Interviewer: A tyrosine in one of the target's loops meets side chains from both the first and last helices of a 78-residue minibinder. The target is a DUF7448 domain-containing protein from Enterococcus.

Its sequence is: MWKDYVSLKELKKDLIFKKIVEWSESELILEDGTKLEVVCSEYDCCAYAGGEFKNVKLDAVITDIKIFDKGKRGYNGDGHTSYAEVVVYHNRNEIAKAKCTANDGNGGYYYSVCALKVKDKLCVVTDA

The binder starts as: QSPFEELKALYRDGRDEEFARRLGIESDEEIKRKMRELRRAISERNREAERAIEGDLSEAEREAVFLEAFREFVAAQQ

Predicted starting complex, target first:
């Protein structure tokens, strides 16, 4: 099923100026119970997408979130994987990072979308 | 090599931004959205073809479905 996506600017509205109080590889939980999740929002066949948070600093207030394109790698006939990083900031300091990927499956004939999810909103991180 | 074959080569090499800009799709946001639309279209046609034959597509059949969806997408950007 196809999904609708919002901009990162729109997604941030539910996250800015809140503290991170818990985390796992797939999510950050904020002081008001809001969850920021990394999900595979769309896929076909054998393609998949996702990401993992690491080294999250608890009790830090989110002031910004950025997504950095880290390129696309693969071979013709074998498919490609796109890479990105989601970085969460307190001022100019990194307080969380998720390394994210999306691949286009066997032979490169399929697709997947890695997205950030907050409540009912999705924002594309990377897709292939 | 024809202009169509050049576009196909860019797409198959994973050079999405170059492919999209060649078609006049200029903003980063629009490129991302249009590329997702193309991938969804290819996916839907694969499912339609698989249903029609009640089985898996051969590599040749999958390439043919890809080319049909790809030609339609390229034409729609003109």
């Amino acid at each position: 099923m196809w999904k609708d996506y919002v901009s990162l600017k729109e997604l941030k509205k539910d996250l800015i100026f809140k503290k991170i109080v818990e985390w796992s590889e797939s999510e950050l939980i904020l002081e008001d119970g809001t969850k920021l999740e990394v999900v595979c929002s769309e896929y076909d066949c054998c393609a998949y997408a996702g990401g993992e948070f690491k080294n999250v600093k608890l009790d830090a207030v989110i002031t910004d979130i950025k997504i950095f394109d880290k390129g696309k790698r693969g071979y013709n006939g074998d498919g490609h994987t796109s890479y990105a990083e989601v970085v969460v900031y307190h001022n100019r300091n990194e307080i969380a990072k998720a390394k994210c990927t999306a691949n286009d499956g066997n032979g490169g004939y399929y697709y997947s979308v890695c997205a950030l999810k907050v409540k009912d909103k999705l924002c594309v991180v990377t897709d292939a | 090599q024809s202009p169509f074959e050049e576009l196909k080569a860019l797409y198959r090499d994973g050079r999405d931004e170059e492919f999209a800009r060649r078609l006049g799709i200029e903003s980063d946001e629009e490129i991302k959205r249009k590329m997702r639309e193309l991938r969804r279209a290819i996916s839907e046609r694969n499912r339609e073809a698989e249903r029609a034959i009640e089985g898996d597509l051969s590599e040749a059949e999958r390439e043919a479905v890809f080319l049909e969806a790809f030609r339609e997408f390229v034409a729609a950007q003109q």

How do they fit together?

Designer: Every structure and outcome here is computed, and no binding has been measured. That tyrosine is target Tyr109, met by binder Arg12, Arg62, Glu63 and Phe66. Arginines on the binder's third helix pair with target Glu42, Asp44 and Asp127. Each mutant is compared with the parent, the best design so far.

Interviewer: Would the R40Q mutant bind more weakly than the parent, or more strongly?

Designer: Far more weakly, by prediction. Binder Arg40, on the third helix, lies against target Trp2 and Tyr111, hydrogen-bonds to the Lys3 backbone and forms a salt bridge with Glu42. With glutamine, the binder cannot be placed reliably, probably because a shorter, neutral side chain cannot serve all those partners.

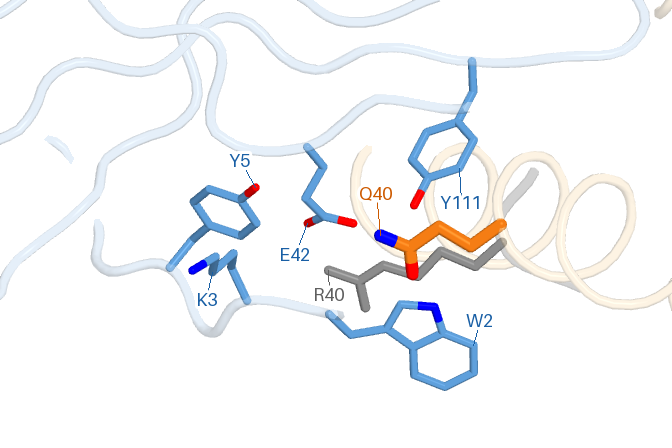
R40Q is overlaid on the parent's pose near target Trp2, Glu42 and Tyr111, with the old side chain gray, the new one orange and target residues blue. Here and below, any dashes link polar atoms that lie close in one sampled model; the text counts only contacts that most of the models share.

Interviewer: Does R62L favour binding or disfavour it?

Designer: It is predicted to favour it, and this mutant becomes the parent. On the binder's fourth helix, Arg62 rests against target Tyr109 and hydrogen-bonds to Tyr110. Leucine gives up that bond and nestles against both tyrosines, while binder Arg12 loosens its contact with target Tyr109. A compact hydrophobic group seems to suit these rings.

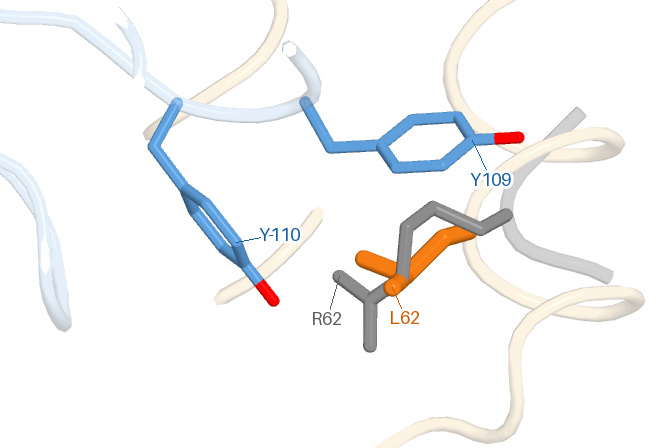
R62L is shown beside target Tyr109 and Tyr110.

Interviewer: Is binding preserved in the R12E mutant?

Designer: No, predicted binding is reduced. In this parent, Arg12 on the first helix only grazes target Asn76, His80 and Tyr109. Glutamate gains a backbone hydrogen bond to His80, but reversing the charge may be costly against a site with several acidic residues.

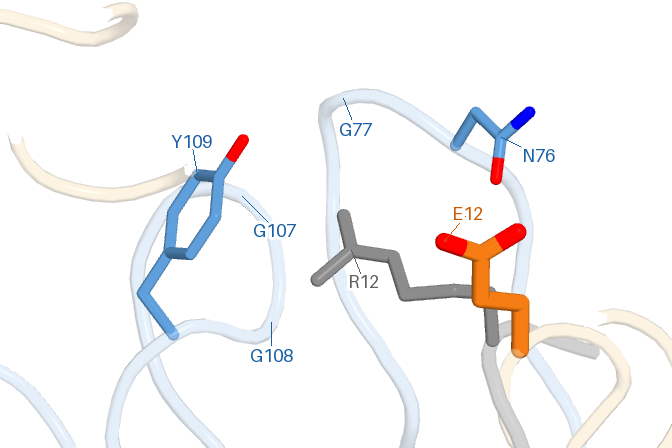
R12E is shown with target Asn76, Gly107 and Tyr109.

Interviewer: Would E44I make binding weaker or stronger?

Designer: Probably neither; the predictions are roughly equal, so the parent stays. Binder Glu44, on the third helix, leans on target Trp2, and isoleucine does likewise. Binder Arg12 regains its contact with target Tyr109, without evident benefit.

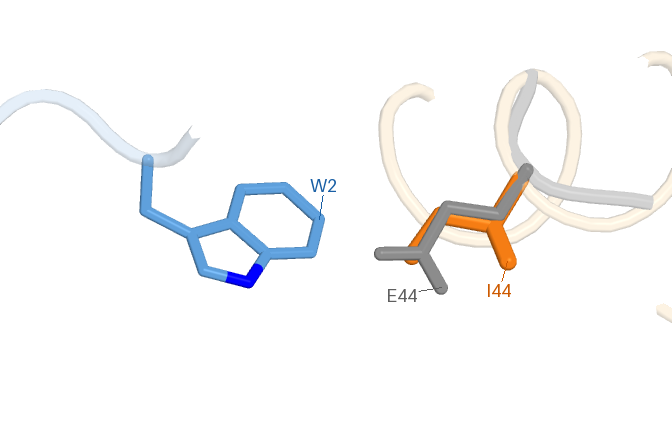
E44I is shown next to target Trp2.

Interviewer: Does G14S help binding or hinder it?

Designer: It is predicted to hinder it severely. Binder Gly14 sits in the loop after the first helix, just brushing target Lys72 and His80. The serine mutant has no dependable modelled placement. Glycine allows backbone angles that other residues resist, and this turn may need them.

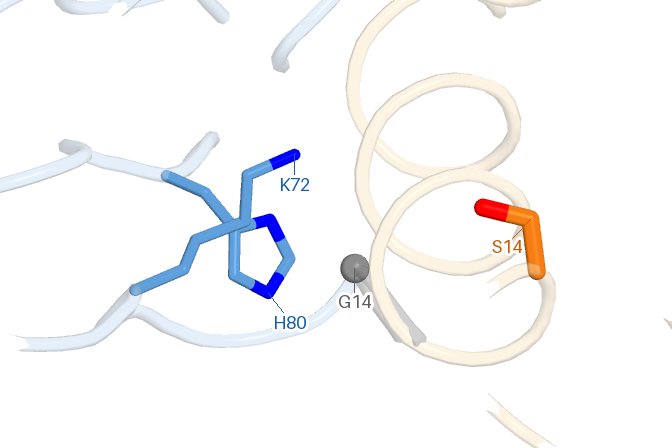
G14S is overlaid on the parent's pose near target Lys72 and His80.

Interviewer: Does binding hold up with R47Q?

Designer: No, it is expected to fall. Binder Arg47, on the third helix, forms a salt bridge with target Asp44, whereas glutamine finds no lasting partner. It presumably lacks both the charge and the reach for that carboxylate.

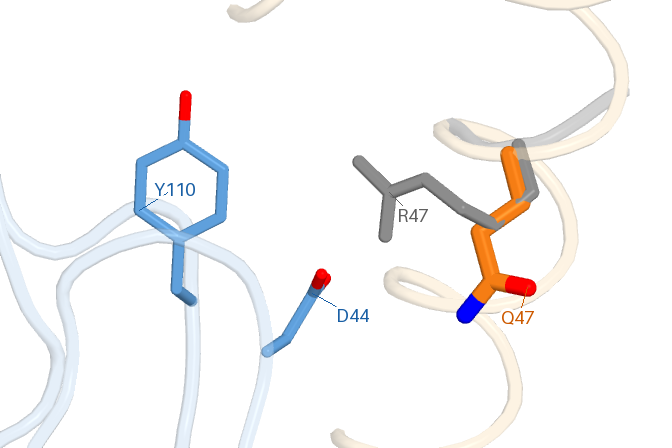
R47Q is shown with target Asp44 and Tyr110.

Interviewer: Would the R12I mutant be a weaker binder than the parent, or a stronger one?

Designer: Much weaker, the prediction says. Isoleucine replaces arginine's light contacts with a backbone hydrogen bond to target His80, and binder Glu63 loses its hydrogen bond to target Tyr109. The substitution may therefore unsettle the fourth helix's hold on that tyrosine.

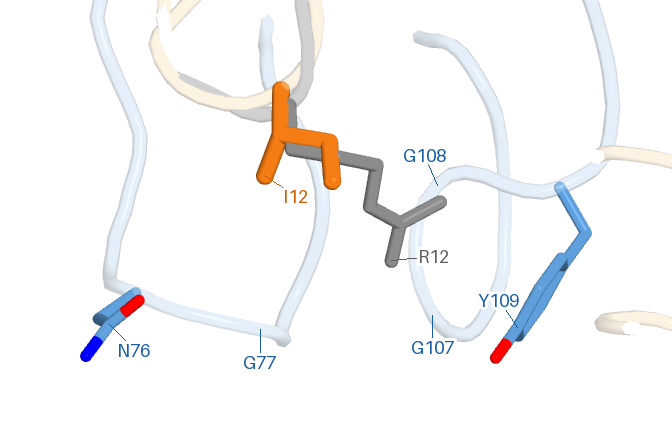
R12I is shown near target Asn76, Gly107 and Tyr109.

Interviewer: Is R12T favourable or unfavourable?

Designer: Unfavourable, as modelled. Threonine keeps arginine's faint contacts with target Asn76 and His80 but no longer reaches Tyr109. Polarity alone apparently cannot replace a long, positively charged side chain.

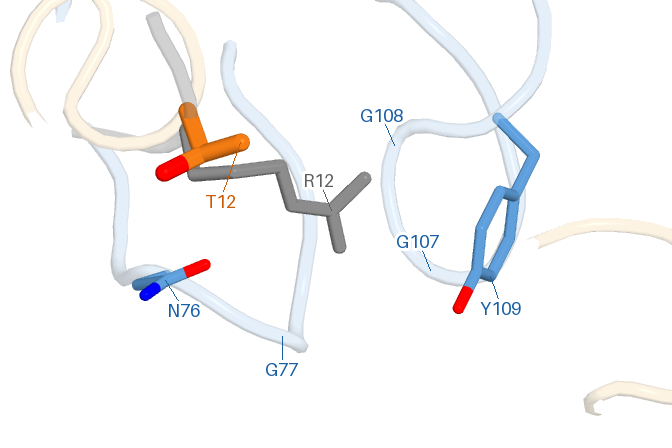
R12T appears alongside target Asn76, Gly107 and Tyr109.

Interviewer: Is binding preserved with R40L?

Designer: No, predicted binding drops sharply. Leucine still lies against target Trp2, but arginine's contacts with Lys3, Glu42 and Tyr111 disappear. Backbone bonding to target His80 also moves from binder Asp13 to Arg12 and Gly14. A hydrocarbon seems to do only a small part of arginine's job.

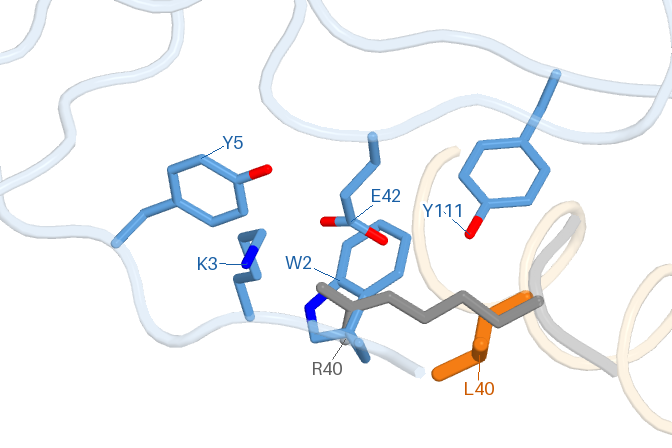
R40L is shown among target Trp2, Lys3, Glu42 and Tyr111.

Interviewer: Would R12Y weaken binding or strengthen it?

Designer: It is expected to weaken it greatly. Tyrosine presses on target Asn76, which arginine only skims, and makes a backbone hydrogen bond to His80. Binder Gly14 takes over Asp13's backbone bond to that histidine, and binder Glu63 loses its bond to target Tyr109. Accommodating the ring may disturb more useful contacts than it adds.

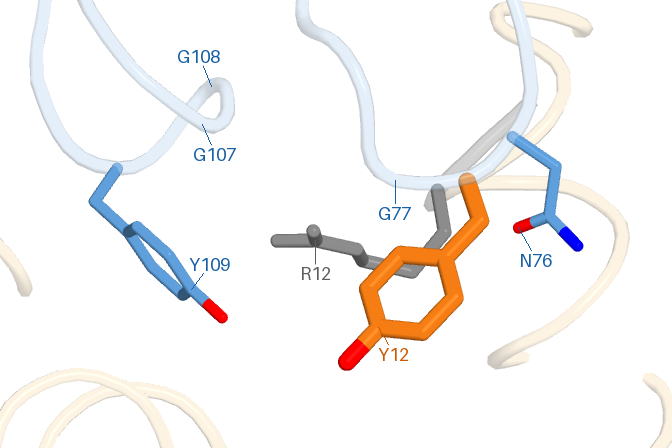
R12Y is shown with target Asn76, Gly77 and Tyr109.

Interviewer: Does R40Y favour binding or disfavour it?

Designer: It strongly disfavours it in the prediction. No trustworthy bound arrangement emerges, so the new contacts are unknown. A rigid, neutral ring is probably a poor substitute for arginine's links to target Glu42 and the Lys3 backbone.

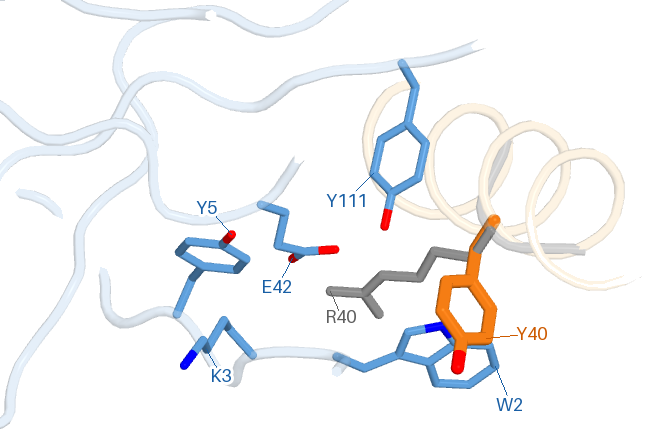
R40Y is overlaid on the parent's pose among target Trp2, Lys3, Glu42 and Tyr111.

Interviewer: Does the R12N mutant retain binding?

Designer: No, computed binding is greatly reduced, and the binder's position becomes uncertain. Asparagine is short and uncharged, though the parent's faint Arg12 contacts do not explain so large a loss.

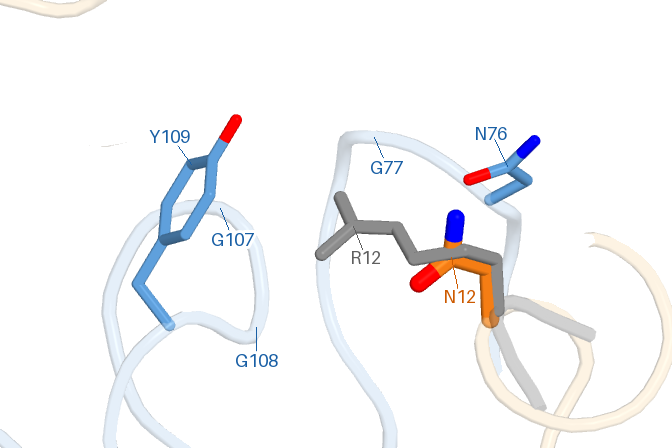
R12N is overlaid on the parent's pose near target Asn76, Gly107 and Tyr109.

Interviewer: And would binding be weaker or stronger with R12L?

Designer: Far weaker, by prediction, again with no convincing fit to the target. Leucine can mimic arginine's hydrocarbon stem but not its charged tip, which suggests that the tip matters even where its contacts look slight.

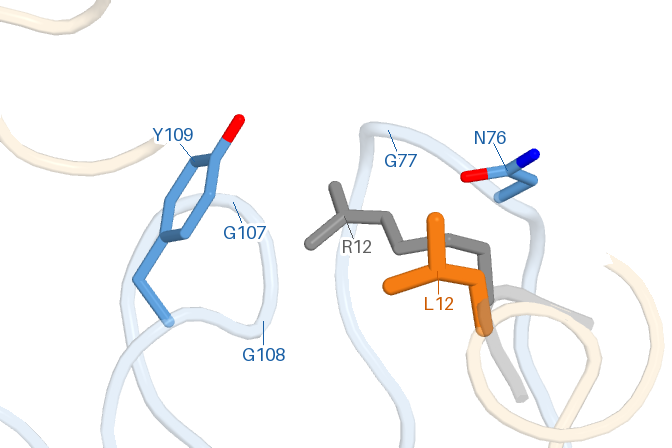
R12L is overlaid on the parent's pose beside target Asn76, Gly107 and Tyr109.

Interviewer: Does R40H work for binding or against it?

Designer: Against it, though the predicted loss is smaller than with glutamine, leucine or tyrosine. Histidine keeps the contacts with target Trp2 and Tyr111 and offers Glu42 a hydrogen bond, which may soften the loss. The salt bridge and the bond to the target's Lys3 backbone are gone.

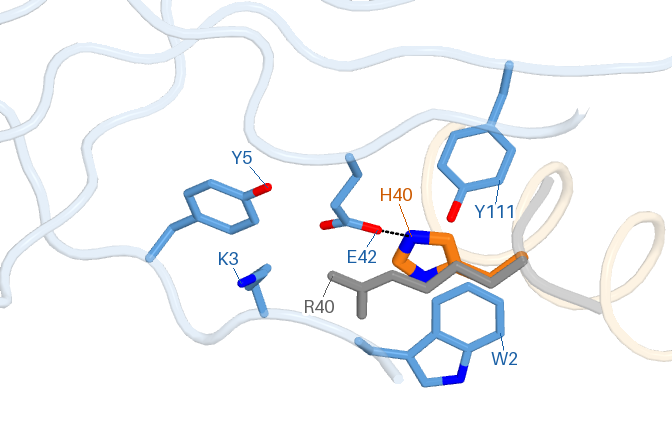
R40H is shown among target Trp2, Lys3, Glu42 and Tyr111.

Interviewer: Is binding preserved in the E44A mutant?

Designer: Preserved and improved, as predicted, so it becomes the parent. Alanine only brushes target Trp2, where glutamate leans on it, and binder Arg12 settles back against target Tyr109. Isoleucine also removes the charge and restores that contact without helping, so alanine's small size or its preference for helices may be the difference.

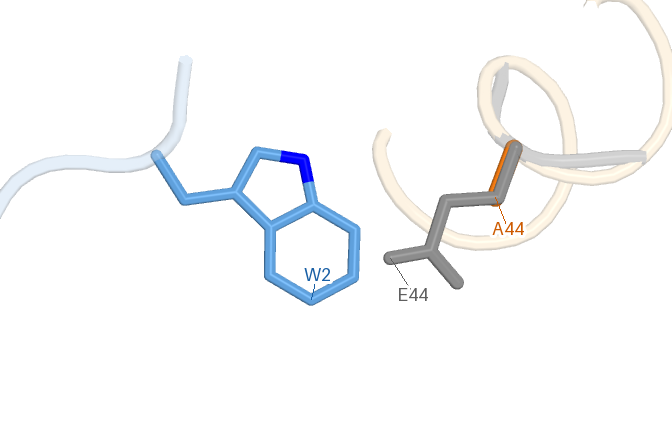
E44A is shown next to target Trp2.

Interviewer: Would the D13Y mutant bind less tightly than this parent, or more?

Designer: Much less tightly, as computed. Binder Asp13, at the end of the first helix, hydrogen-bonds to target Asn76 and has a backbone bond to His80. Tyrosine loses both and merely rests against Asn76. Its bulk probably prevents the close approach those bonds require.

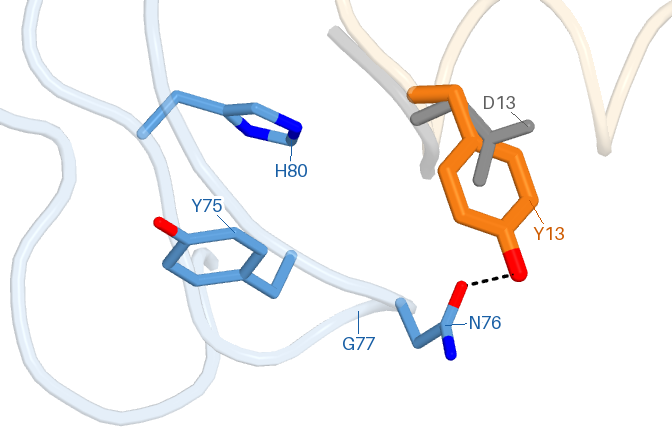
D13Y is shown with target Tyr75, Asn76 and His80.

Interviewer: Does E63Q favour binding or disfavour it?

Designer: Neither, it seems from the prediction, and the parent is kept. Binder Glu63, on the fourth helix, both touches target Tyr109 and hydrogen-bonds to it; glutamine only touches it. New contacts may compensate: binder Glu59 bonds to that tyrosine, binder Arg12 bonds to the target's Gly108 backbone, and binder Arg36 meets target Tyr5.

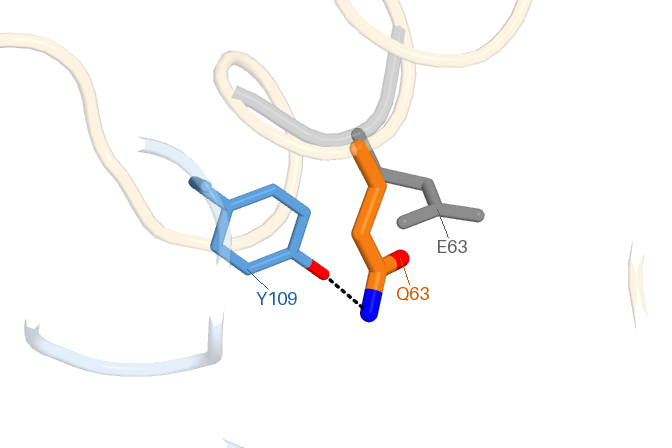
E63Q is shown beside target Tyr109.

Interviewer: Is binding maintained with A44L?

Designer: Yes, predicted binding is essentially unchanged, and alanine stays. Leucine, like alanine, scarcely reaches target Trp2, so its extra bulk seems to buy nothing. Binder Arg12 loses its bond to the target's Gly107 backbone and its contact with Tyr109, with no clear penalty.

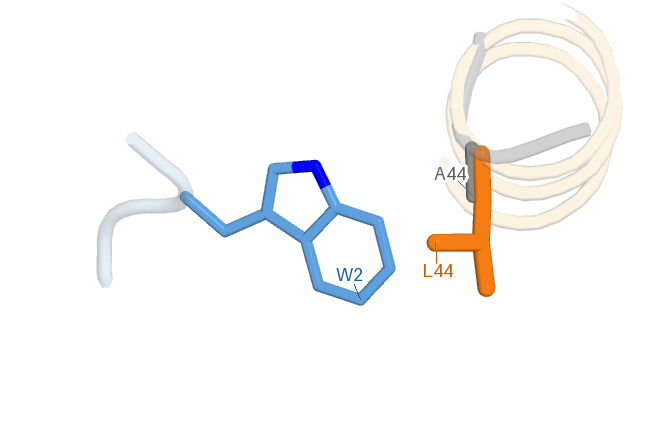
A44L is shown next to target Trp2.

Interviewer: Would G14Q give weaker binding or stronger?

Designer: Far weaker, according to the prediction. Where glycine makes only glancing contact, glutamine lies against target Lys72 and His80 and hydrogen-bonds to Lys72 and Asp104. Meanwhile, binder Phe66 leaves target Tyr109 and binder Glu59 moves against it. Since serine also fares badly, the loop probably needs glycine's flexibility or small size more than added contacts.

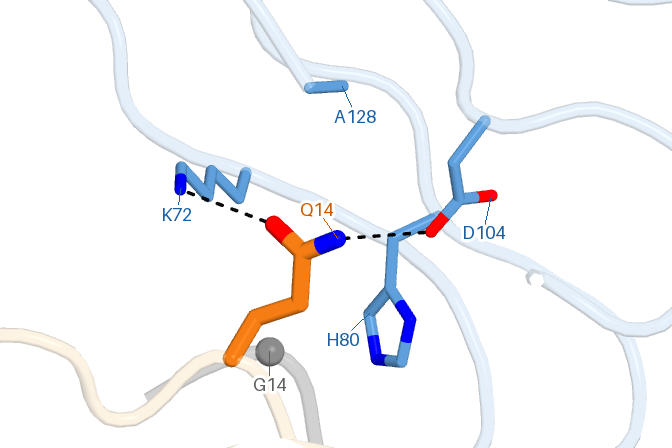
G14Q is shown with target Lys72, His80 and Asp104.

Interviewer: Which design comes out best overall?

Designer: The one carrying R62L and E44A. It is predicted to bind far better than the starting design, and its interface is modelled with confidence.

Its sequence is: QSPFEELKALYRDGRDEEFARRLGIESDEEIKRKMRELRRAISARNREAERAIEGDLSEAELEAVFLEAFREFVAAQQ

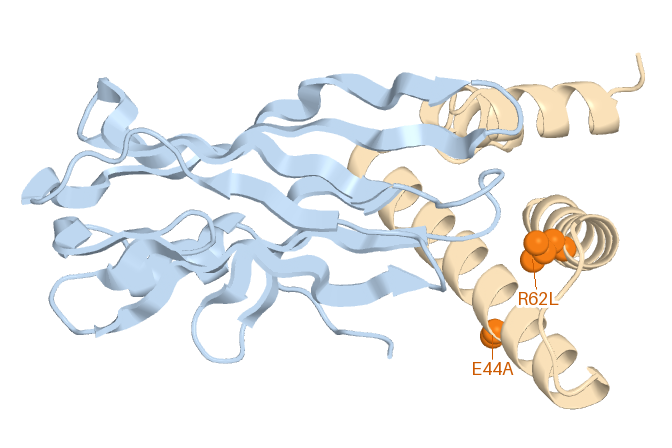
The final complex is shown with the target pale blue, the binder pale orange and the side chains changed by R62L and E44A as orange spheres.

Interviewer: What does this target want from a binder, then?

Designer: The predictions favour arginines along the third helix, facing the target's acidic residues. Binder Arg40 is central, combining aromatic contact, a backbone hydrogen bond and a salt bridge, and Arg47 is worth keeping opposite target Asp44. Binder Arg36 and Arg39 pair with target Asp127, binder Ser43 with target Asp44, and binder Asp16 with target Lys72, although no substitution tests those.

Around target Tyr109 and Tyr110, they favour a hydrophobic leucine at binder position 62, alongside Phe66 and either glutamate or glutamine at 63. Binder position 44 does best with a small alanine, while larger hydrophobic residues offer no further gain.

They also favour leaving binder Arg12, Asp13 and Gly14 intact: a long positive side chain that, in the final design, bonds to target Tyr109 and the Gly107 backbone, then a short hydrogen-bonding partner for target Asn76, then glycine for the turn. Avoid adding bulk at 13 or 14, or giving up arginine at 12, 40 or 47, even when the replacement makes new contacts.